# Designing a nanobody against a pyridoxamine 5'-phosphate oxidase domain protein

The target is a pyridoxamine 5'-phosphate oxidase N-terminal domain-containing protein from unclassified Chloroflexota.

Target sequence: MSDAEKREEFLKQGNVAVLATVDTKGRAHAAPIWYLYEGGQFIMATGRGSQKHKNVEAHPDVTLVVDDRTVPYYAVMARGRVEIGPRLTEEERTRMAVRYLGEELGRTYIARTQGENSVSIRLRPRKIIEYSGRAGRREGG

Starting nanobody, numbered sequentially rather than by an antibody scheme: QVQLQESGGGLVQAGGSLRLSCAVSGIIASDAVMYWYRQAPGKQRELVAIIFSNGSTYYADSAKGRFTISRDNTKNTVYLQMDNLKPEDTAVYYCNAIDDYATYWGQGTQVTVSS

A model of the two together, with the target as the first chain:
Amino acid sequence: MSDAEKREEFLKQGNVAVLATVDTKGRAHAAPIWYLYEGGQFIMATGRGSQKHKNVEAHPDVTLVVDDRTVPYYAVMARGRVEIGPRLTEEERTRMAVRYLGEELGRTYIARTQGENSVSIRLRPRKIIEYSGRAGRREGG
Amino acid sequence: QVQLQESGGGLVQAGGSLRLSCAVSGIIASDAVMYWYRQAPGKQRELVAIIFSNGSTYYADSAKGRFTISRDNTKNTVYLQMDNLKPEDTAVYYCNAIDDYATYWGQGTQVTVSS
């Protein structure tokens, strides 16, 4: 399996990501976030007016980290500029909830949380950095 | 930073009761969807109960009629009242939150029910 195929399989797992942003005072901010990875794009959402929303509105260059903290360690760091858009479609919301919660609980979540005010955050990475190997050993450099 | 801290576990005889607490900081529990899960040795983690932001609840079949999830918004704390405990309820119980399209987990608290 190629390195790109291994990365794709990893990104399809239900790992919660960390979105690294810069706040309006220039300070680093990191917060967990769900995502879908489709067509080379990370699809995320956040509440309108949330800290994530404010940060990416002011500073759209972000890093998204998806990692597995169990041995052997592996992480993907996707860097780029996000686009802020309308809330996720119902189909996207459903896929995201089912991905992280499973079919039954995901559909229950969607049925009980409809109507929340949110925006989408879409990242097509300009650079992807992988961190792989035994006990966090880095390649290259 | 978000923290979920469970407490109230321990050893109890069958037929007894325990109340678990999940102290929440860094988010507002009433704005989140809050869950209790449990995991017995050698088994997969399973849902026990949910309290949604609107206050409605959901219970797994194994918990219905014996367990009650509730929330105290002034303390930002979620509870699981467990009555008529059975040895089969022995597990590590986890608090879990979904807020702002993200998942948070507590460290878990052990519940052991002896016959």
């Amino acid at each position: 399996m190629s390195d790109a195929e291994k990365r794709e399989e990893f990104l399809k797992q239900g790992n919660v990501a960390v979105l690294a942003t810069v706040d309006t005072k220039g300070r680093a901010h990191a917060a967990p976030i769900w995502y879908l990875y489709e067509g080379g794009q990370f699809i995320m959402a956040t509440g309108r007016g949330s800290q994530k929303h404010k940060n990416v509105e002011a500073h759209p260059d972000v890093t998204l980290v998806v990692d597995d903290r169990t041995v052997p360690y592996y992480a993907v760091m996707a860097r780029g500029r996000v686009e802020i858009g309308p809330r996720l479609t119902e189909e996207e919301r459903t896929r995201m909830a089912v991905r992280y919660l499973g079919e039954e609980l995901g559909r229950t979540y969607i049925a009980r949380t409809q109507g929340e005010n949110s925006v989408s955050i879409r990242l097509r990475p300009r650079k992807i950095i992988e961190y792989s190997g035994r006990a966090g050993r880095r390649e290259g450099g | 930073q978000v923290q979920l801290q469970e407490s109230g576990g321990g050893l109890v005889q069958a037929g007894g009761s325990l109340r678990l607490s999940c102290a929440v900081s860094g988010i507002i529990a009433s704005d989140a969807v809050m869950y209790w899960y449990r995991q017995a040795p050698g088994k997969q983690r399973e849902l026990v109960a949910i309290i949604f932001s609107n206050g409605s609840t959901y219970y797994a079949d194994s918990a219905k009629g014996r367990f009650t999830i509730s929330r105290d918004n002034t303390k930002n704390t979620v509870y699981l009242q467990m009555d008529n405990l059975k040895p089969e309820d022995t597990a590590v119980y986890y608090c879990n939150a979904i807020d702002d399209y993200a998942t948070y987990w507590g460290q878990g608290t052990q519940v052991t029910v002896s016959s």

All structures and binding effects here are computed predictions, which only experiments could confirm.

## The CDR loops against the target's helices and strands

Trial 1 makes three substitutions in the binder: Y58F, I98L and Y101R. In CDR2, Y58 hydrogen-bonds to target E104. In CDR3, I98 rests against target W34, L101 and Y109. Binder Y101 lies against target A45, T46 and S118, hydrogen-bonds to S118, and pairs its backbone with that of W34. The variant scores far below the starting design, which remains the working design. No reliable pose emerges, so the new contacts are unknown. Replacing a well-packed ring with a flexible, charged arginine is one plausible cause.

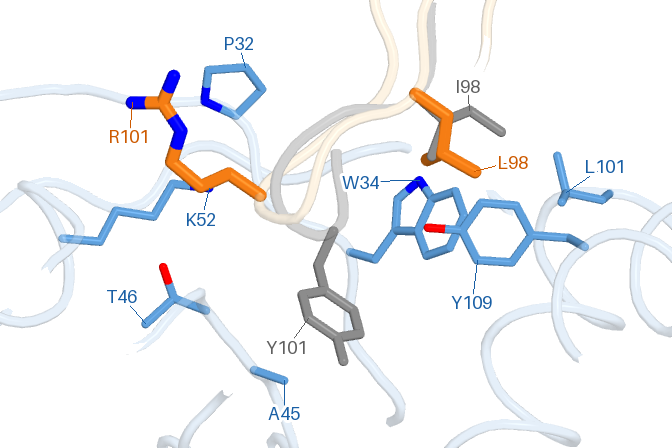
Y101R and I98L overlaid on the earlier pose, with old side chains in gray, new ones in orange and target residues, including W34, A45 and T46, in blue. Only one of the repeated predictions is pictured each time, with dashes for its possible hydrogen bonds; the text goes by what most predictions agree on, which may be fewer bonds.

Trial 2 combines V33I, Y35F, F52Y and D100E. Binder V33 contacts target Y109, Y35 grazes target L101 and Y109, and F52 sits against target T108 and R112. Binder D100 hydrogen-bonds to target T46 and the G47 backbone, and holds K52 through a salt bridge and a backbone hydrogen bond. The result is a large predicted loss, with no trustworthy pose. Each substitution is conservative, but glutamate's extra carbon could be enough to misalign such a close network.

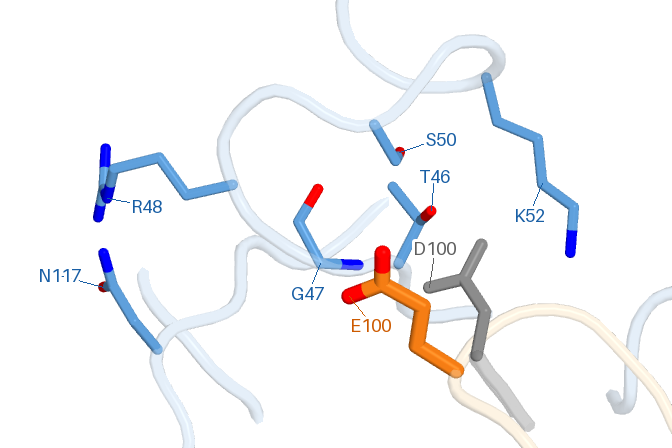
D100E overlaid on the earlier pose, near target T46, G47 and K52.

## CDR2 and its CDR3 neighbors

Trial 3 tests I50V alone, at a CDR2 residue that only brushes target L105. The variant ranks higher and becomes the working design. The smaller valine makes no lasting contact with the target, so the contacts do not explain the gain.

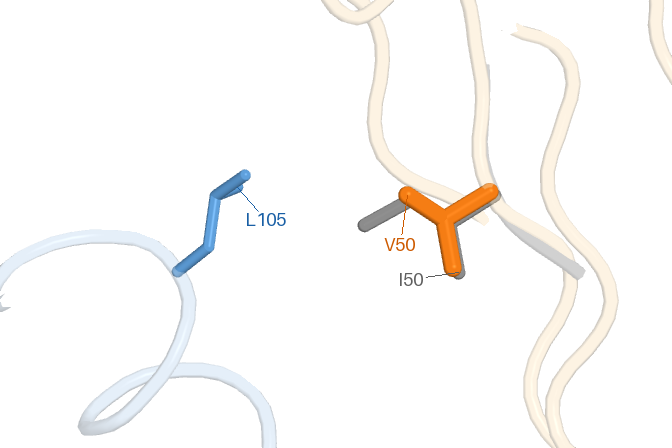
I50V beside target L105.

Trial 4 brings Y58N, A102V and T103I. Binder Y58 bonds to target E104, A102 nestles against target P32, and T103 hydrogen-bonds to target W34. This design scores far below the working design, and its placement is uncertain. Valine may crowd P32, and isoleucine has no hydroxyl to offer W34, but the effects cannot be separated.

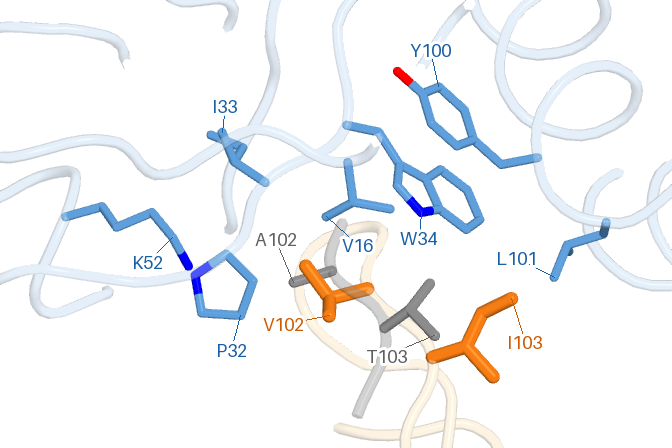
A102V and T103I near target P32, I33 and W34.

Trial 5 makes the single substitution S53R, where the serine has no steady partner on the target. A predicted loss follows. The arginine finds no partner either, while contacts shift elsewhere. Binder T57 loses a backbone hydrogen bond to target R112, and binder Y101 leaves target S118 for R93, M96 and E116. The cost may therefore be indirect, arising from a change in how the nanobody sits.

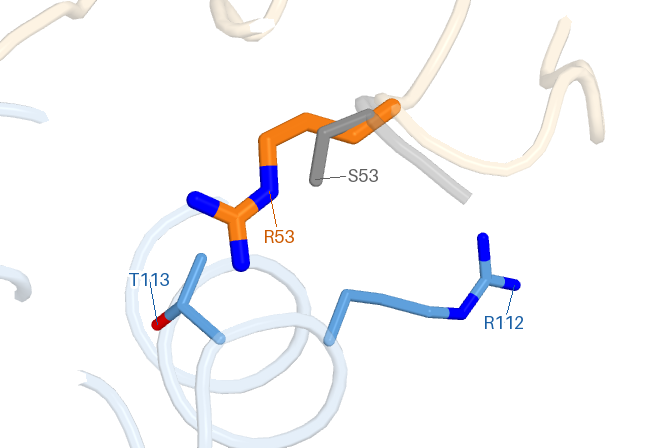
S53R with target R112 and T113.

Trial 6 joins Y58W, Y101F and T103V. The three original side chains hydrogen-bond to target E104, S118 and W34, respectively. The variant ranks far lower and cannot be placed with confidence. Three hydroxyls disappear together and position 58 grows bulkier, so no single cause stands out.

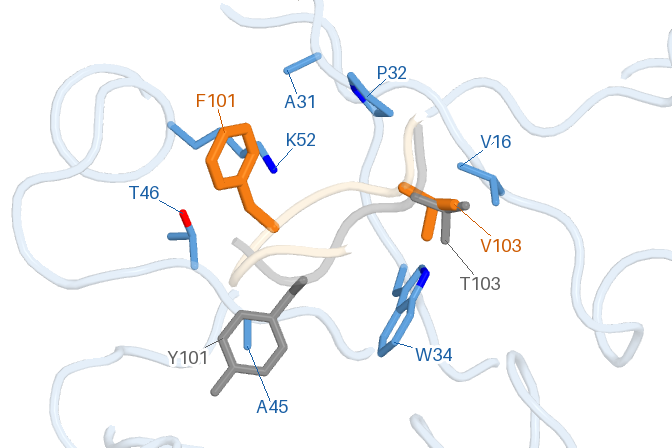
Y101F and T103V overlaid on the earlier pose, near target P32, W34, A45 and T46.

Trial 7 applies N54D, S56D, Y101F and T103I. In the working design, binder N54 and S56 lightly touch target R112, while Y101 and T103 bond to target S118 and W34. The predicted loss is large, and the pose is unreliable. Acids near an arginine look attractive, but any benefit is hidden within this combination. As in trials 4 and 6, the hydroxyl at binder position 103 is gone, making it a recurring suspect.

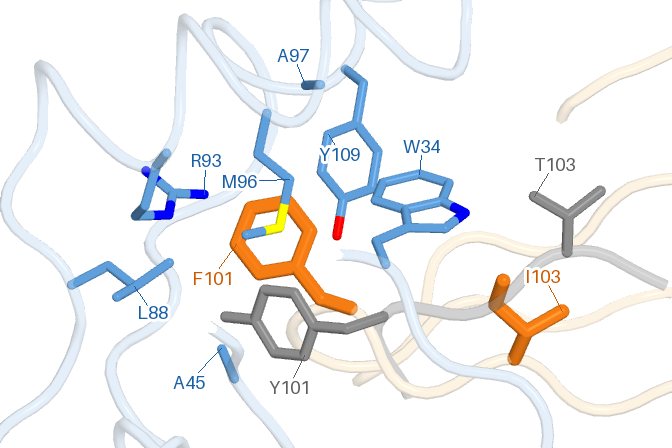
Y101F and T103I with target W34, A45, R93 and M96.

Trial 8 tries V33I, Y58R, D100E and Y101K. Binder V33 meets target Y109, Y58 bonds to target E104, D100 engages target T46, G47 and K52, and Y101 covers target A45, T46 and S118. The design scores far below the working design, with no dependable pose. It shares V33I and D100E with trial 2 and a positive charge at 101 with trial 1, and any of these could be responsible.

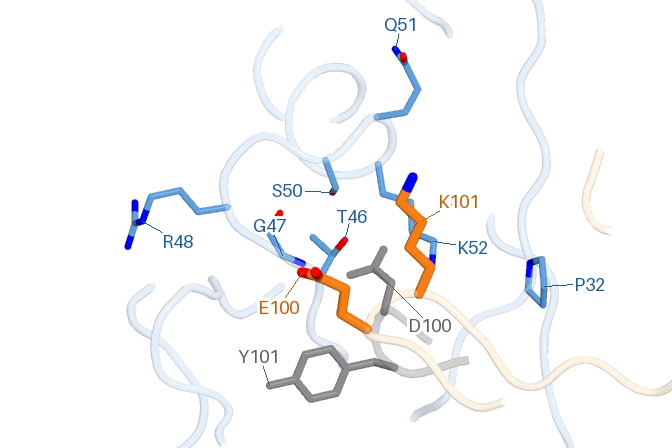
D100E and Y101K overlaid on the earlier pose, near target T46, G47 and K52.

## The ring at binder position 101 and the CDR2 edge

Trial 9 introduces I28S, D99W and Y101F. Binder I28 and D99 have no stable target contacts, whereas Y101 packs against the target's strands and bonds to S118. This combination ranks higher, and all three substitutions enter the working design. F101 keeps the backbone bond to target W34 and the packing against A45, T46 and S118, giving up only the side-chain hydrogen bond. The hydroxyl thus appears dispensable, and Y101F alone is unlikely to explain trials 6 and 7. Neither S28 nor W99 engages the target, leaving the source of the gain unclear.

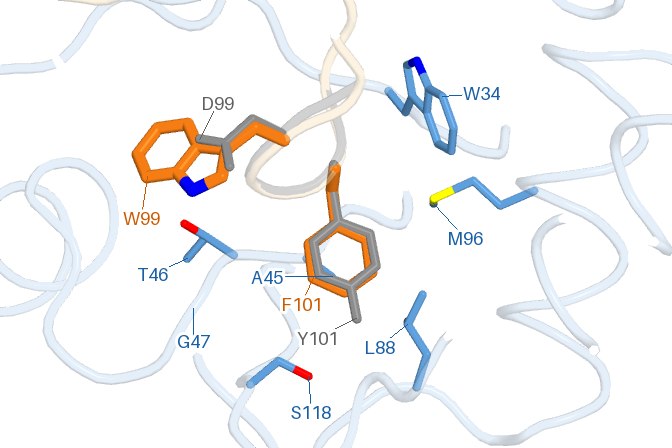
Y101F and D99W with target W34, A45, T46 and S118.

Trial 10 combines Y58D, T103L and Y104Q. Binder Y58 now leans on target L105 as well as bonding to E104, T103 bonds to target W34, and binder Y104 lies against target P32. A large predicted loss results, without a credible pose. Aspartate might repel target E104, leucine cannot replace the threonine's hydrogen bond, and glutamine offers the proline no ring to pack against.

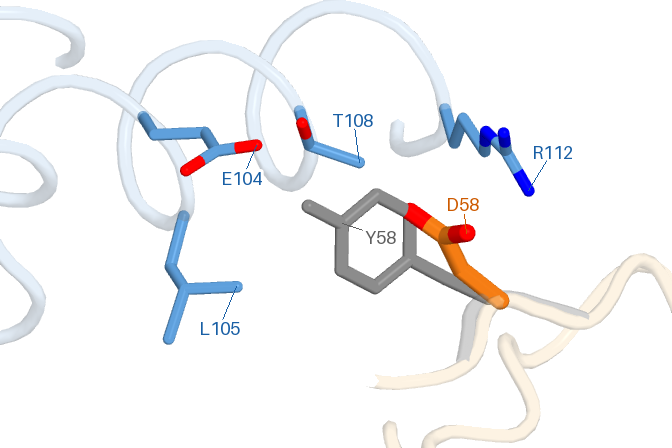
Y58D overlaid on the earlier pose, near target E104, L105, T108 and R112.

Trial 11 isolates F101E, replacing the ring that contacts target A45, T46 and S118. The variant scores far below the working design. Glutamate preserves the backbone bond to target W34 and the contact with A45, but loses T46 and S118. The backbone bond is evidently not enough. This site probably wants a broad, uncharged side chain, which would also fit the results with arginine and lysine.

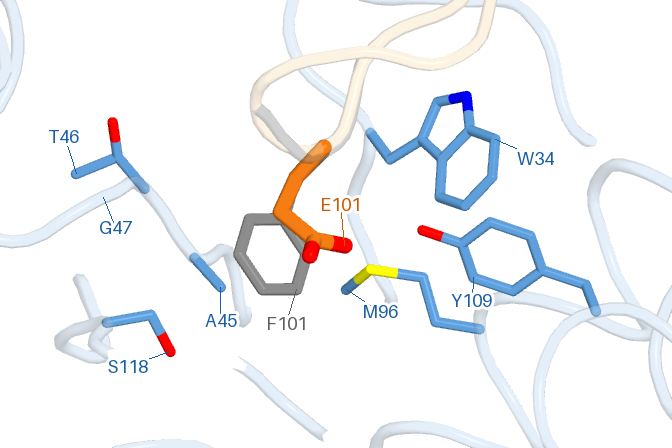
F101E among target W34, A45, T46 and S118.

Trial 12 makes S56I, Y58F, I98F and T103D. Binder S56 hydrogen-bonds to target R112 in this working design, and Y58 contacts target E104 and L105. Binder I98 fits against target W34, L101 and Y109, and T103 bonds to W34. The design ranks far lower, and its binding mode is unresolved. Phenylalanine may be too large for position 98, though three hydrogen-bonding side chains change at the same time.

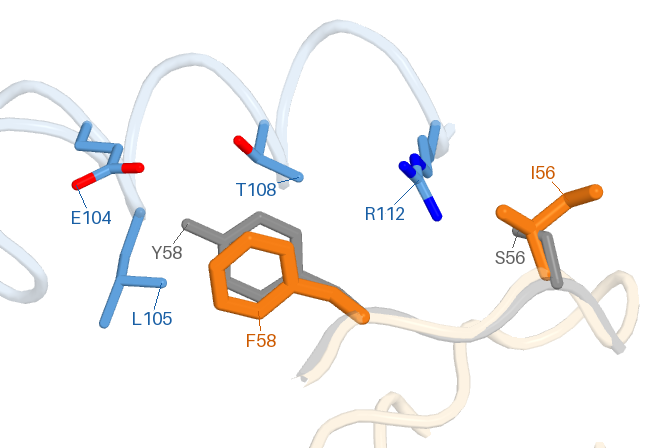
Y58F and S56I overlaid on the earlier pose, near target E104, L105 and R112.

Trial 13 groups V50I, S53R and F101Y. Binder V50 and S53 make no steady target contact, and F101 sits against target A45, T46 and S118. The ranking is essentially unchanged, and the working design is kept. I50 skims target L105, and R53 reaches target T113. Y101 retains W34 and A45 but turns toward target R93, M96 and E116, hydrogen-bonding to the last. Binder T57 loses its bond to target R112, and Y58 its contact with L105, so gains and losses may cancel. A similar tyrosine shift accompanies S53R in trial 5.

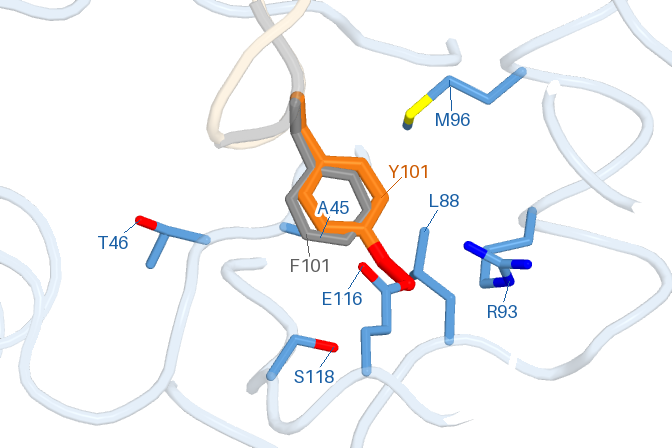
F101Y with target A45, R93, M96, E116 and S118.

## CDR3 beside target K52 and P32, and CDR2 beside R112

Trial 14 tests D100T alone, at the aspartate that bonds to target T46, G47 and K52. The predicted loss is large. Threonine still touches T46 and G47, but makes none of the hydrogen bonds and no salt bridge. Neighboring binder F101 slides from target T46 and S118 toward W34, L88 and R93, and binder T57 loses its bond to target R112. The aspartate seems both to grip the target and to position the loop.

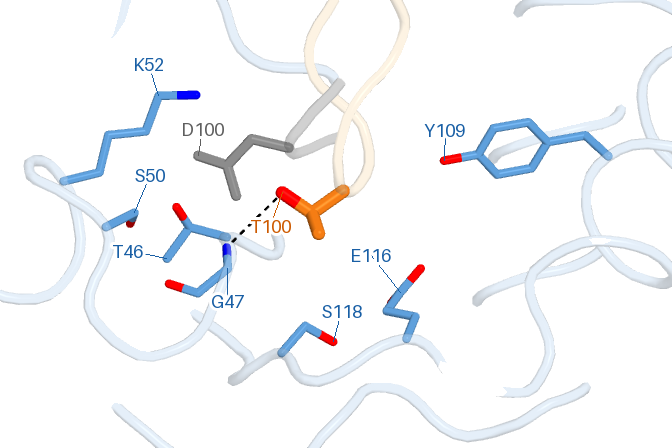
D100T near target T46, G47 and K52.

Trial 15 makes A102F, enlarging the small side chain that rests on target P32. The variant ranks far lower. Phenylalanine touches more of the target, adding I33 and W34, yet binder T103 loses its hydrogen bond to W34 and Y58 loses contact with target L105. The ring probably forces its neighbors out of place, showing that extra contact need not improve the fit.

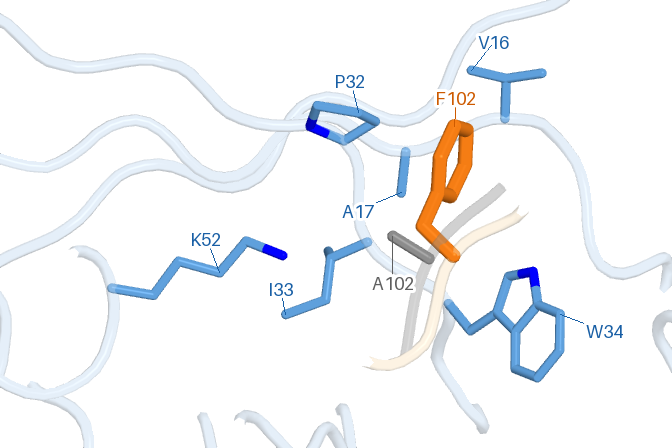
A102F against target P32, I33 and W34.

Trial 16 combines V50I, S56D, Y58L and F101Y. Binder V50 has no steady contact, S56 bonds to target R112, Y58 meets target E104 and L105, and F101 packs against target A45, T46 and S118. The variant scores above the working design and replaces it, carrying all four substitutions forward. Y101 keeps that packing and restores the hydrogen bond to S118. CDR2 contacts become lighter: I50 brushes target L105, D56 grazes target R112, L58 skims target T108 and R112, and T57 loses its bond to R112.

V50I and F101Y also appear in the neutral trial 13, so the difference lies in S56D, Y58L or the absence of S53R. Attraction between binder D56 and target R112 could help, although no salt bridge is modelled. The bond from binder position 58 to target E104 appears unnecessary.

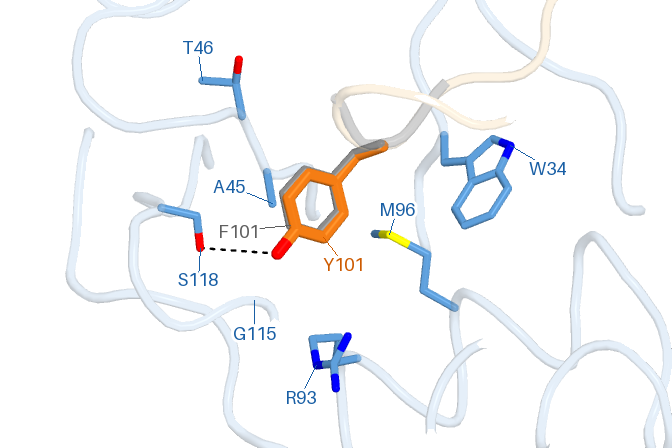
F101Y with target W34, A45, T46 and S118.

Trial 17 tests D100N, removing the charge from the residue that bonds to target T46, G47 and K52 while keeping its shape. The result is a predicted loss. Asparagine retains the hydrogen bonds to T46 and G47 but loses both links to K52. This is a milder setback than D100T, suggesting that hydrogen-bond geometry and negative charge each contribute.

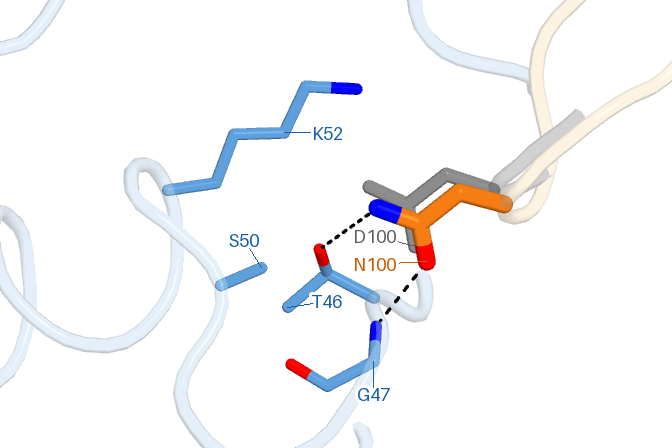
D100N near target T46, G47 and K52.

## The complex as a whole

The best design overall comes from trial 16. It scores far above the start, and its interface is predicted with confidence. Positions 50 and 101 have returned to their original residues, leaving I28S, S56D, Y58L and D99W as the net substitutions. None makes a firm target contact, so the contacts do not readily account for the gain.

Final sequence: QVQLQESGGGLVQAGGSLRLSCAVSGISASDAVMYWYRQAPGKQRELVAIIFSNGDTLYADSAKGRFTISRDNTKNTVYLQMDNLKPEDTAVYYCNAIWDYATYWGQGTQVTVSS

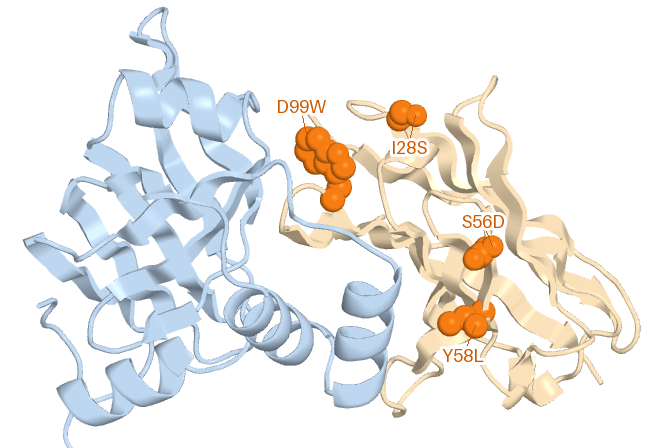
The final complex, with the target in pale blue, the binder in pale orange and side chains that differ from the start as orange spheres.

## What this target wants

The predictions favor a binder anchored by CDR3, and single substitutions give the clearest evidence. Binder position 100 needs a short acid, aspartate, to bond with target T46, G47 and K52. Position 101 needs an uncharged aromatic ring, tyrosine or phenylalanine, against target A45, T46 and S118, with its backbone paired to W34. Position 102 should stay small beside target P32.

Other contacts are worth keeping, though their residues change only in combinations. Binder T103 offers a hydroxyl to target W34, and binder Y104 lays a ring against target P32. Binder V33, I98 and F52 supply nonpolar packing against target W34 and the helical residues L101, T108, Y109 and R112.

The computed results leave more freedom at binder positions 28, 50, 56, 58 and 99, while arginine at 53 brings no evident benefit. They argue against removing the charge at 100, adding charge at 101, placing a bulky ring at 102, or changing several of these CDR3 contacts at once.